Q: The target is a DRBM domain-containing protein from Omphalotaceae: MNPILPSPLISTISLSMDEFVHALNNLAQSRHLTVYYSDTHTGTQHAGVWLSIVYINGVEHGRGTGTSRKDAHAAAAKEALRVLELV

The starting antibody Fv is: VH: EVKLVESGGGLVQPGGSLKLSCATSGFTFSDYGMYWVRQNSEKRLEWVAFISYDGSDKFYADIVKGRFTISRDNAKNTLYLQMSRLKSEDTAMYYCTRGLFKPGDISLRGGNSNDWGQGTLVTVSA VL: DIQMTQTTSSLSASLGDRVTISCRASQDVVMFLNWYQQKPDGTVKLLIFYADELQSGVPSRFSGSGSGTDYSLTISNLEQEDIATYFCQQIRSRPRTFGGGTKLEIL

A model of the two together, with the target as the first chain:
């Protein structure tokens, strides 16, 4: 356990953007599920939007957008975790 | 050690209102999402409502949407369900339950319990 | 909404038997499924989460299996204390719907 996390002054739990993708991957690995992202970019390279859709065993669990592929992945993973009520 | 105690049930006429409470202890209430689940006289379980650990996300079953409001007071470790415009089909034992996992636990492994209270009976009858 | 069906509403078996209770989902629930035991006094306990993970403190004679839309709870070596109603619940999507329950009686 991270020694910072059980602090009595922290009553809420927050994950960073990088942690959402890792958390979903960890869940999938521990349960032998396959995670797949479908990424689509629209607009110009400098002004476009990424859409990511995350699938677990071929079933859509979340979508996210962002100005980068990484941010869209994290947003999709966050939505999946929220629907599973893990965040 | 984890304890959930529902209260506020009773007999009410159609169209009436009730507010249910769920007092909690034995865990850090503000770390967990919370639910209301009901069981009717035919013993069917029905998911009613959810509220996230900080109250920022709420979700309702379609049949109660607009009539029921879930809320929480993290300072008092208490979950609430405000019920309005009650109908006979709302007659049920109402349970509060705790989310299975502590949100943000990056291990995402089991080990928490999905604890249920004993229930509080709501009877809607003319 | 994802509908959960337990086609067997009532089941009778003898002490020591192996019993299997079935649950079918209207959509793939991707192993995101719980099993609960409700005792005659109304007490509800989680038995199995994520389709096949045994909750701490639950006897090992309980097990869960399945994938996709079809899931099962198995009780080996049935004991008197297993008299209860058993419910499945999908936890893939909101609302987290329940099956109709299977009442287990011991002959």
């Amino acid at each position: 356990m991270n020694p910072i996390l059980p602090s009595p002054l922290i009553s809420t739990i927050s994950l960073s953007m990088d942690e959402f993708v890792h958390a979903l991957n960890n869940l999938a690995q521990s349960r032998h599920l396959t995670v797949y992202y479908s990424d689509t970019h629209t607009g110009t390279q400098h002004a476009g939007v990424w859409l990511s859709i995350v699938y677990i065993n071929g079933v859509e669990h979340g979508r996210g957008t962002g100005t980068s592929r990484k941010d869209a992945h994290a947003a999709a993973a966050k939505e999946a975790l929220r629907v599973l009520e893990l965040v | 050690e984890v304890k959930l105690v529902e209260s506020g049930g009773g007999l009410v006429q159609p169209g009436g209102s009730l507010k249910l409470s769920c007092a909690t202890s034995g865990f850090t209430f503000s770390d967990y999402g919370m639910y209301w689940v009901r069981q009717n006289s035919e013993k069917r379980l029905e998911w009613v409502a959810f509220i996230s650990y900080d109250g920022s996300d709420k979700f309702y079953a379609d049949i109660v949407k607009g009539r029921f409001t879930i809320s929480r007071d993290n300072a008092k470790n208490t979950l609430y369900l405000q019920m309005s415009r009650l109908k006979s089909e709302d007659t049920a034992m109402y349970y509060c339950t705790r989310g299975l996992f502590k949100p943000g636990d990056i291990s995402l492994r089991g080990g928490n319990s999905n604890d249920w209270g004993q229930g509080t009976l709501v009877t809607v009858s003319a | 909404d994802i509908q959960m069906t337990q086609t067997t509403s009532s089941l009778s078996a003898s002490l020591g038997d192996r019993v299997t209770i079935s649950c079918r989902a209207s959509q793939d629930v991707v192993m995101f499924l719980n099993w609960y035991q409700q005792k005659p006094d109304g007490t509800v306990k989680l038995l199995i989460f994520y389709a096949d993970e045994l909750q701490s403190g639950v006897p090992s004679r309980f097990s869960g299996s399945g994938s996709g839309t079809d899931y099962s709870l198995t009780i080996s070596n049935l004991e008197q204390e297993d008299i209860a109603t058993y419910f499945c619940q999908q936890i893939r999507s909101r609302p987290r719907t329940f099956g109709g329950g299977t009442k287990l009686e011991i002959l």

A: All structures and binding outcomes here are computed predictions, not measurements.

Q: Numbering each chain sequentially, with H: for heavy, L: for light and target residues unprefixed, would the antibody bind better or worse after L:Tyr50→Asn and L:Arg96→Lys?

A: Worse, by prediction. L:Tyr50 lies against Leu27 and Arg31, whereas Asn offers only a hydrogen bond from its backbone to Arg31. L:Lys96 keeps the Glu85 salt bridge but hydrogen-bonds to the backbone of Val83 instead of Leu84. H:Gly104 also loses its backbone bond with Leu86. The starting antibody remains the current lead.

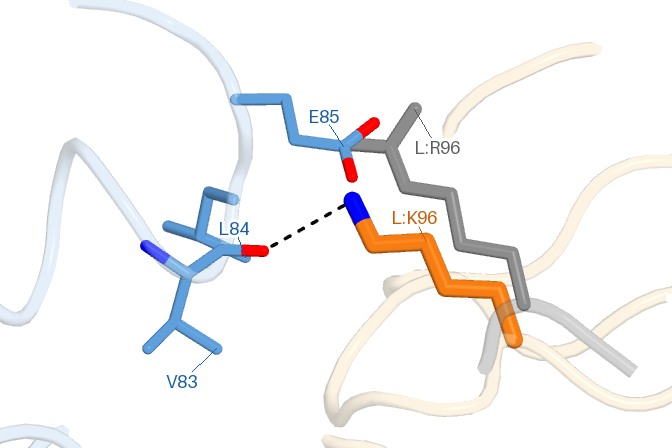
L:Arg96→Lys near Val83, Leu84 and Glu85, with the old side chain gray, the new orange and target residues blue. Only one of the repeated predictions is pictured each time, with dashes for its possible hydrogen bonds; the text goes by what most predictions agree on, which may be fewer bonds.

Q: Would you expect H:Tyr53→Phe, H:Arg109→Lys and L:Phe32→Tyr to help engage the target?

A: No, they should greatly hinder engagement, and no reliable pose emerges. Neither heavy-chain residue has a steady contact beforehand, while L:Phe32 nestles among Leu27, Leu33, Ile56, His61 and Leu84. An added hydroxyl may suit that largely hydrophobic patch poorly.

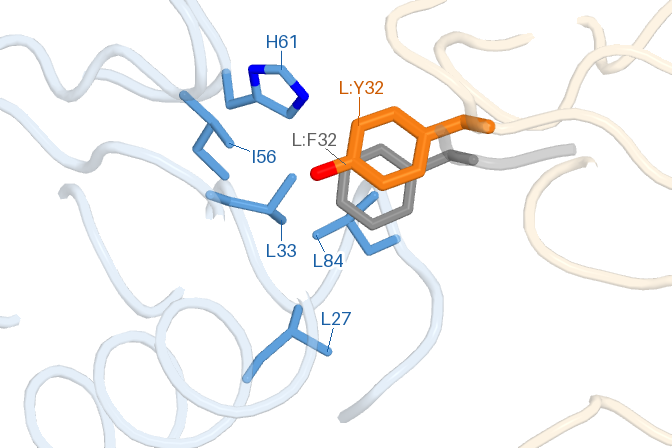
L:Phe32→Tyr with Leu27, Leu33, Ile56, His61 and Leu84.

Q: Would H:Ile106→Thr with L:Tyr50→Asp be a step backward?

A: Yes, predicted binding worsens sharply, leaving the pose uncertain. H:Ile106 only grazes Asn26, so losing the L:Tyr50 ring against Leu27 and Arg31 seems the likelier cause.

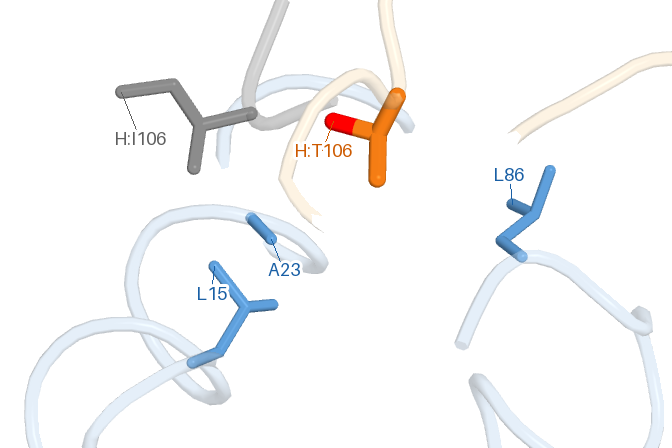
H:Ile106→Thr overlaid on the earlier pose, near Leu15, Ala23 and Leu86.

Q: Quick check on H:Asp31→Tyr and H:Pro103→Glu: gain, loss, or wash?

A: A large predicted loss, with no dependable structure. In the current lead, H:Asp31 brushes Thr12 and H:Pro103 rests on Val87. Glutamate may loosen CDR-H3 while placing charge beside a nonpolar side chain.

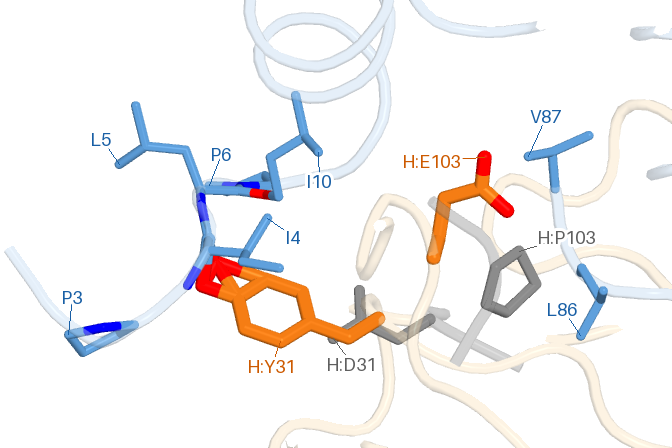
H:Asp31→Tyr and H:Pro103→Glu, with target residues including Ile10, Leu86 and Val87.

Q: Is binding better or worse after H:Tyr35→Arg and H:Leu108→Val?

A: Far worse, as modelled. H:Arg35 replaces tyrosine's hydrogen bond and packing at Glu85 with a salt bridge, but the shorter H:Val108 lets go of Leu27 and Leu86. Although H:Tyr53 gains Ile13, H:Pro103 loses Val87, H:Gly104 loses Leu86 and L:Val30 loses His61. A loosened CDR-H3 may outweigh the new charge pair.

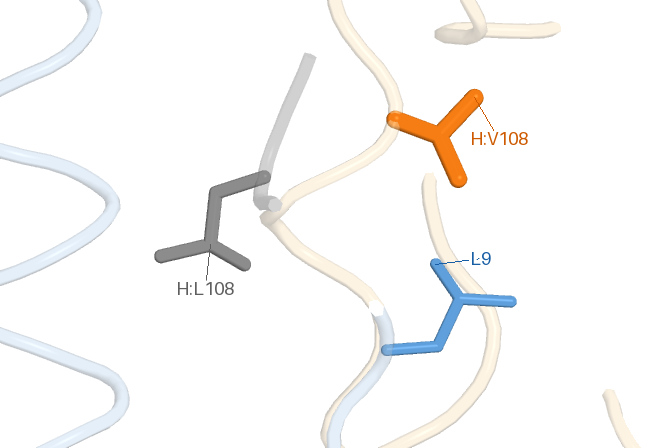
H:Leu108→Val near Leu9, with the old binder overlaid on the new pose.

Q: Should H:Tyr35→Gln and H:Leu108→Phe help engagement?

A: No, they are expected to hinder it severely, and the antibody cannot be placed reliably. Glutamine may not reproduce tyrosine's fit against Glu85, and a rigid ring may fit Leu27 and Leu86 less well than leucine.

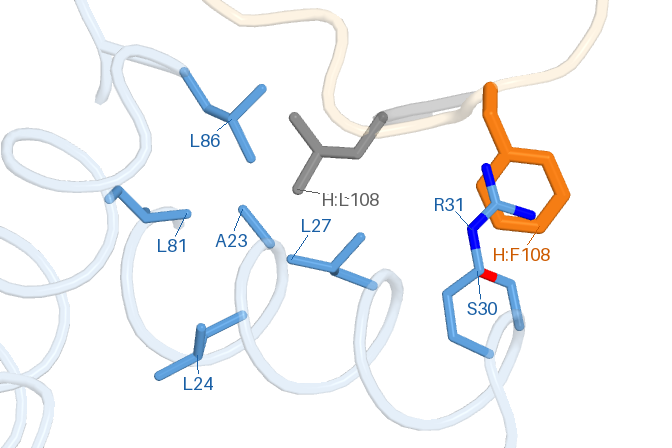
H:Leu108→Phe overlaid on the earlier pose, near Ala23, Leu27 and Leu86.

Q: Would H:Phe50→Met, H:Tyr53→Phe and L:Phe49→Ala set the binder back?

A: Yes, a long way in the predictions. H:Met50 preserves packing against Glu85. The other positions, previously without steady contacts, now skim Ile13 and Arg31 respectively, and L:Glu53 stops packing against Arg31. These small changes don't explain so large a drop.

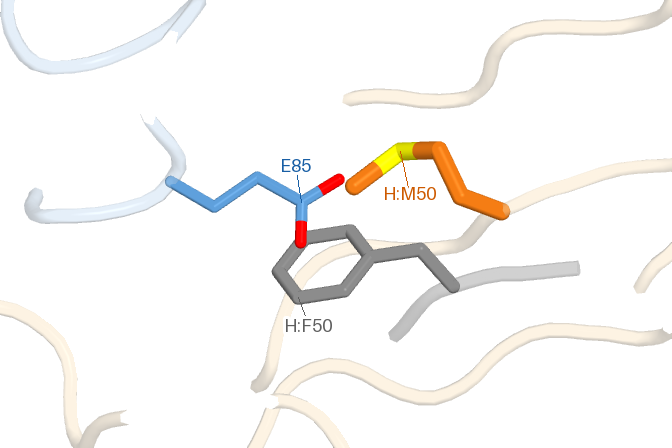
H:Phe50→Met beside Glu85.

Q: H:Pro103→Ile with L:Tyr50→Asp: gain, loss, or wash?

A: A large computed loss, without a trustworthy pose. The design replaces both the proline on Val87 and the ring on Leu27 and Arg31. Aspartate could in principle pair with arginine, but it offers leucine little, which may be why both designs carrying it suffer.

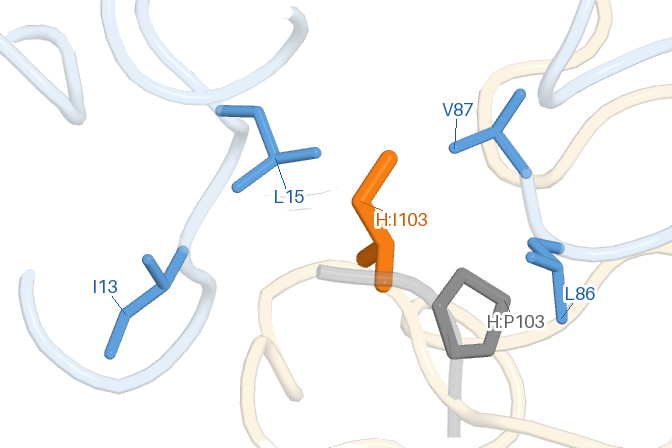
H:Pro103→Ile with Ile13, Leu15, Leu86 and Val87.

Q: Would it bind better or worse after H:Asp31→Asn, H:Phe101→Ile and L:Met31→Ile?

A: Better, by prediction, so this becomes the current lead. Where L:Met31 hardly reaches Leu33, the branched isoleucine sits against both Leu33 and Arg31. H:Ile101 retains the Leu86 contact, and H:Asn31 gives up a faint touch on Thr12. The new CDR-L1 packing may drive the gain, although L:Val30 loses Ile56 and His61, and L:Phe32 loses Leu33.

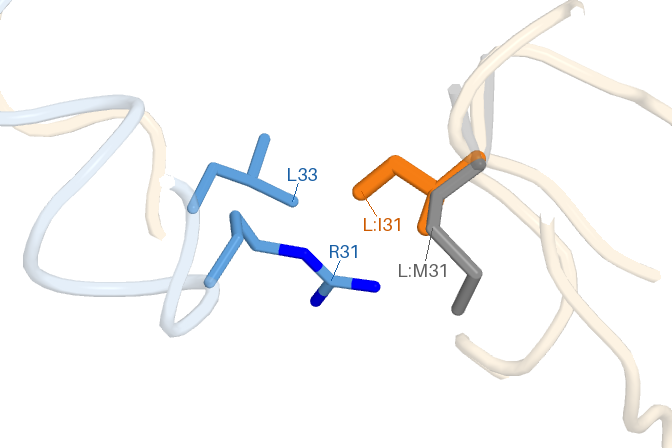
L:Met31→Ile beside Arg31 and Leu33.

Q: Would you expect L:Val30→His and L:Arg94→Asp to help?

A: No, they should hurt badly, and no convincing pose results. L:Val30 fits against Leu33, Asn57 and Val59, where histidine may be too bulky. L:Arg94 bonds to the Arg82 backbone and pairs with Glu85, so aspartate probably turns attraction into repulsion.

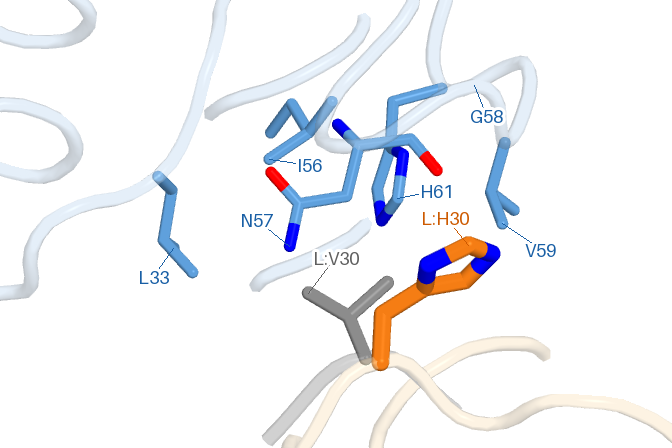
L:Val30→His overlaid on the earlier pose, near Leu33, Asn57 and Val59.

Q: Would H:Thr28→Ser and H:Ser52→Arg be a step backward?

A: No, a predicted step forward, and both join the current lead. Neither original residue has a steady contact, nor does H:Ser28. The long H:Arg52, however, reaches from CDR-H2 to lie along Arg82 and hydrogen-bond to the Val87 backbone. That apparently outweighs bringing like charges together and losing the salt bridge between H:Asp57 and Arg82.

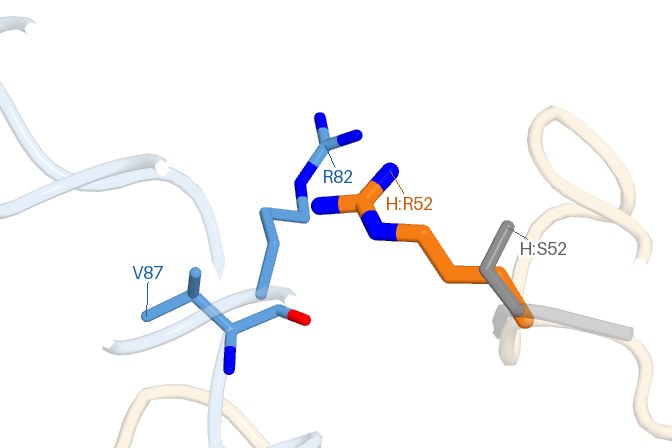
H:Ser52→Arg with Arg82 and Val87.

Q: Quick check on L:Val30→His and L:Ile31→Leu: gain, loss, or wash?

A: A heavy predicted loss, with the pose unresolved. Histidine again replaces the compact valine against Leu33, Asn57 and Val59, while leucine reshapes the side chain that meets Arg31 and Leu33. Crowding by histidine would fit both designs containing it, though neither isolates it.

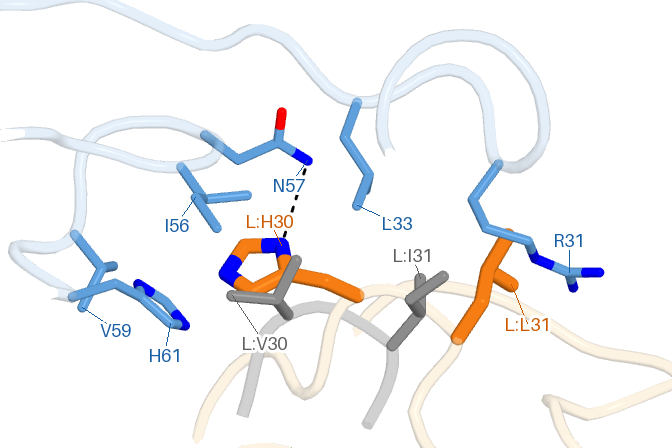
L:Val30→His and L:Ile31→Leu near Arg31, Leu33, Asn57 and Val59.

Q: Better or worse after H:Leu108→Tyr, L:Asp28→Glu and L:Phe32→Ser?

A: Much worse, as computed, and the new contacts are uncertain. In the current lead, H:Leu108 only brushes Arg31, L:Asp28 meets Val59, and L:Phe32 presses against His61 and Leu84. Shrinking that ring to a polar serine plausibly leaves a gap.

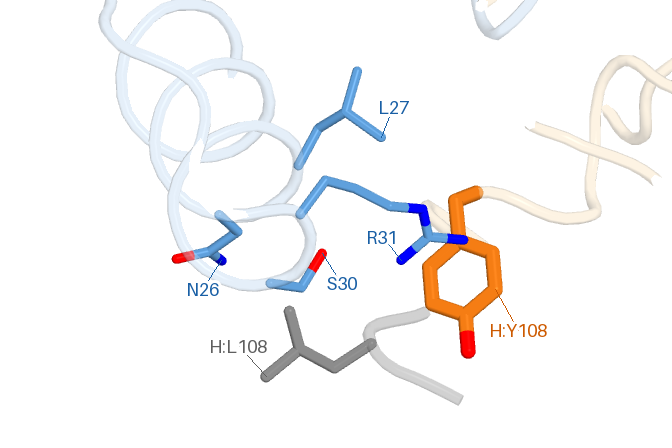
H:Leu108→Tyr overlaid on the earlier pose, near Asn26, Leu27, Ser30 and Arg31.

Q: Should H:Tyr35→Lys and H:Ser113→Phe help the antibody engage?

A: Yes, they are predicted to help, and the current lead takes both. In CDR-H1, H:Lys35 exchanges tyrosine's hydrogen bond and packing for a salt bridge with Glu85. H:Asp57 regains its Arg82 bridge, and L:Phe32 regains Ile56. Charge pairing is the likelier explanation, since neither H:Ser113 nor H:Phe113 steadily contacts the target, but an indirect effect on CDR-H3 is possible. The earlier H:Arg35 forms this bridge too, so that setback may reflect its bulk or the accompanying H:Val108.

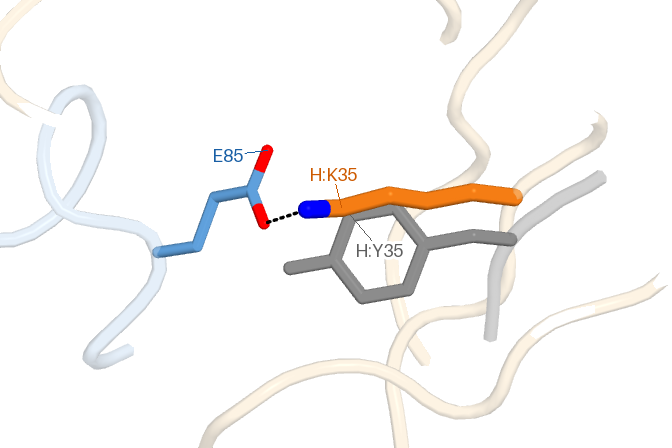
H:Tyr35→Lys beside Glu85.

Q: Would L:Phe49→Trp and L:Arg92→Tyr be a step backward?

A: Yes, modelled binding falls steeply, with no settled pose. Framework residue L:Phe49 has no steady target contact, while L:Arg92 lies across Val59 and His61. A stiff ring may substitute poorly for that flexible chain, or tryptophan may crowd neighboring loops.

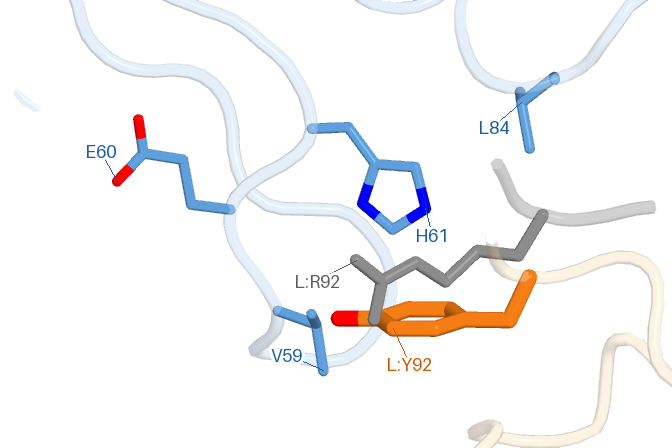
L:Arg92→Tyr with Val59, Glu60, His61 and Leu84.

Q: And H:Pro103→Ser with L:Arg92→Tyr: gain, loss, or wash?

A: A large predicted loss. H:Ser103 meets Val87, where proline now only grazes Ile13. L:Tyr92 keeps Val59 and His61 and bonds to the Glu60 backbone. L:Tyr50, L:Asp52 and L:Glu53 all add interactions with Arg31, while L:Phe32 loses Ile56. These mostly favorable-looking contacts don't account for the result.

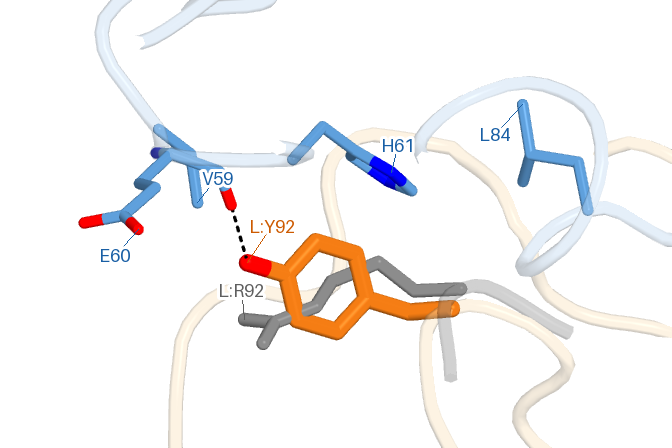
L:Arg92→Tyr beside Val59, Glu60, His61 and Leu84.

Q: Would binding be better or worse after H:Arg52→Ser, H:Pro103→Val and H:Arg109→Lys?

A: Far worse, the predictions say. H:Ser52 scarcely reaches Arg82, H:Val103 trades a light touch on Ile13 for packing against Val87, and H:Lys109, like the arginine, has no steady contact. The pose shifts, adding H:Lys35 packing against Glu85 and bringing L:Arg94 to Glu79 and Val83. Losing the Arg82 packing or proline's rigidity may cost more than these contacts return.

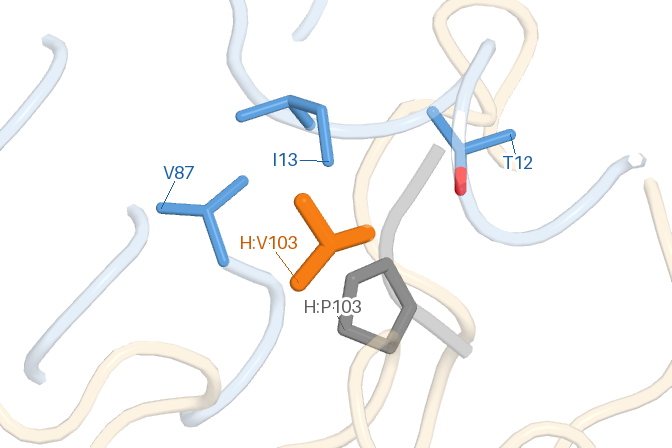
H:Pro103→Val with Thr12, Ile13 and Val87.

Q: Would you expect H:Arg52→Gln and L:Tyr50→Trp to aid engagement?

A: No, they should hinder it. H:Gln52 merely skims Arg82 and Val87, and L:Trp50 keeps Leu27 but swaps Arg31 for Leu86. The antibody shifts, with L:Asp52 bridging to Arg31 and H:Phe50 leaving Glu85. Reduced packing against the two target arginines may be responsible.

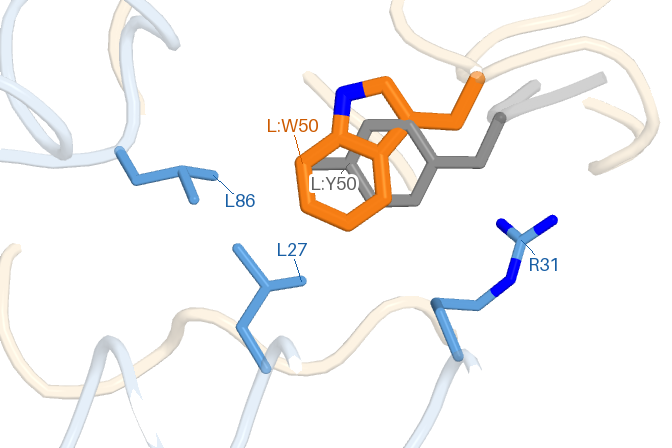
L:Tyr50→Trp with Leu27, Arg31 and Leu86.

Q: Which design is best overall?

A: The one carrying H:Thr28→Ser, H:Asp31→Asn, H:Tyr35→Lys, H:Ser52→Arg, H:Phe101→Ile, H:Ser113→Phe and L:Met31→Ile. It has a confidently modelled interface and is predicted to be far better than the start: VH: EVKLVESGGGLVQPGGSLKLSCATSGFSFSNYGMKWVRQNSEKRLEWVAFIRYDGSDKFYADIVKGRFTISRDNAKNTLYLQMSRLKSEDTAMYYCTRGLIKPGDISLRGGNFNDWGQGTLVTVSA VL: DIQMTQTTSSLSASLGDRVTISCRASQDVVIFLNWYQQKPDGTVKLLIFYADELQSGVPSRFSGSGSGTDYSLTISNLEQEDIATYFCQQIRSRPRTFGGGTKLEIL

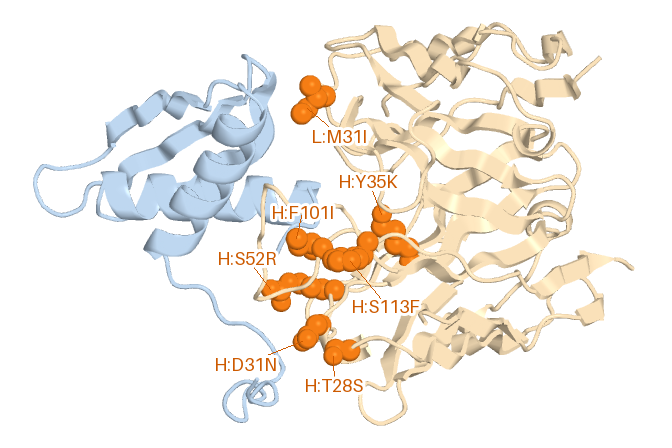
The whole final complex, with the target pale blue, the binder pale orange and changed side chains as orange spheres.

Q: What does this target want from a binder?

A: The predictions favor positive partners for Glu85, namely H:Lys35 and L:Arg96, with H:Phe50 alongside. At Arg82 they favor the long H:Arg52, the acidic H:Asp57, and L:Arg94 bonding to the target backbone. The largely hydrophobic surface around Leu27, Leu33, Ile56 and Leu84 suits compact L:Val30 and L:Ile31, aromatic L:Phe32 and L:Tyr50, and aliphatic H:Leu108, while L:Arg92 covers Val59 and His61.

They disfavor designs that make L:Val30 or L:Phe32 more polar, reverse the charge of L:Arg94, or put tyrosine in place of L:Arg92. Every tested replacement of L:Tyr50, H:Pro103 or H:Leu108 also accompanies a predicted loss. Because the mutations come in groups, each single-position preference remains an inference.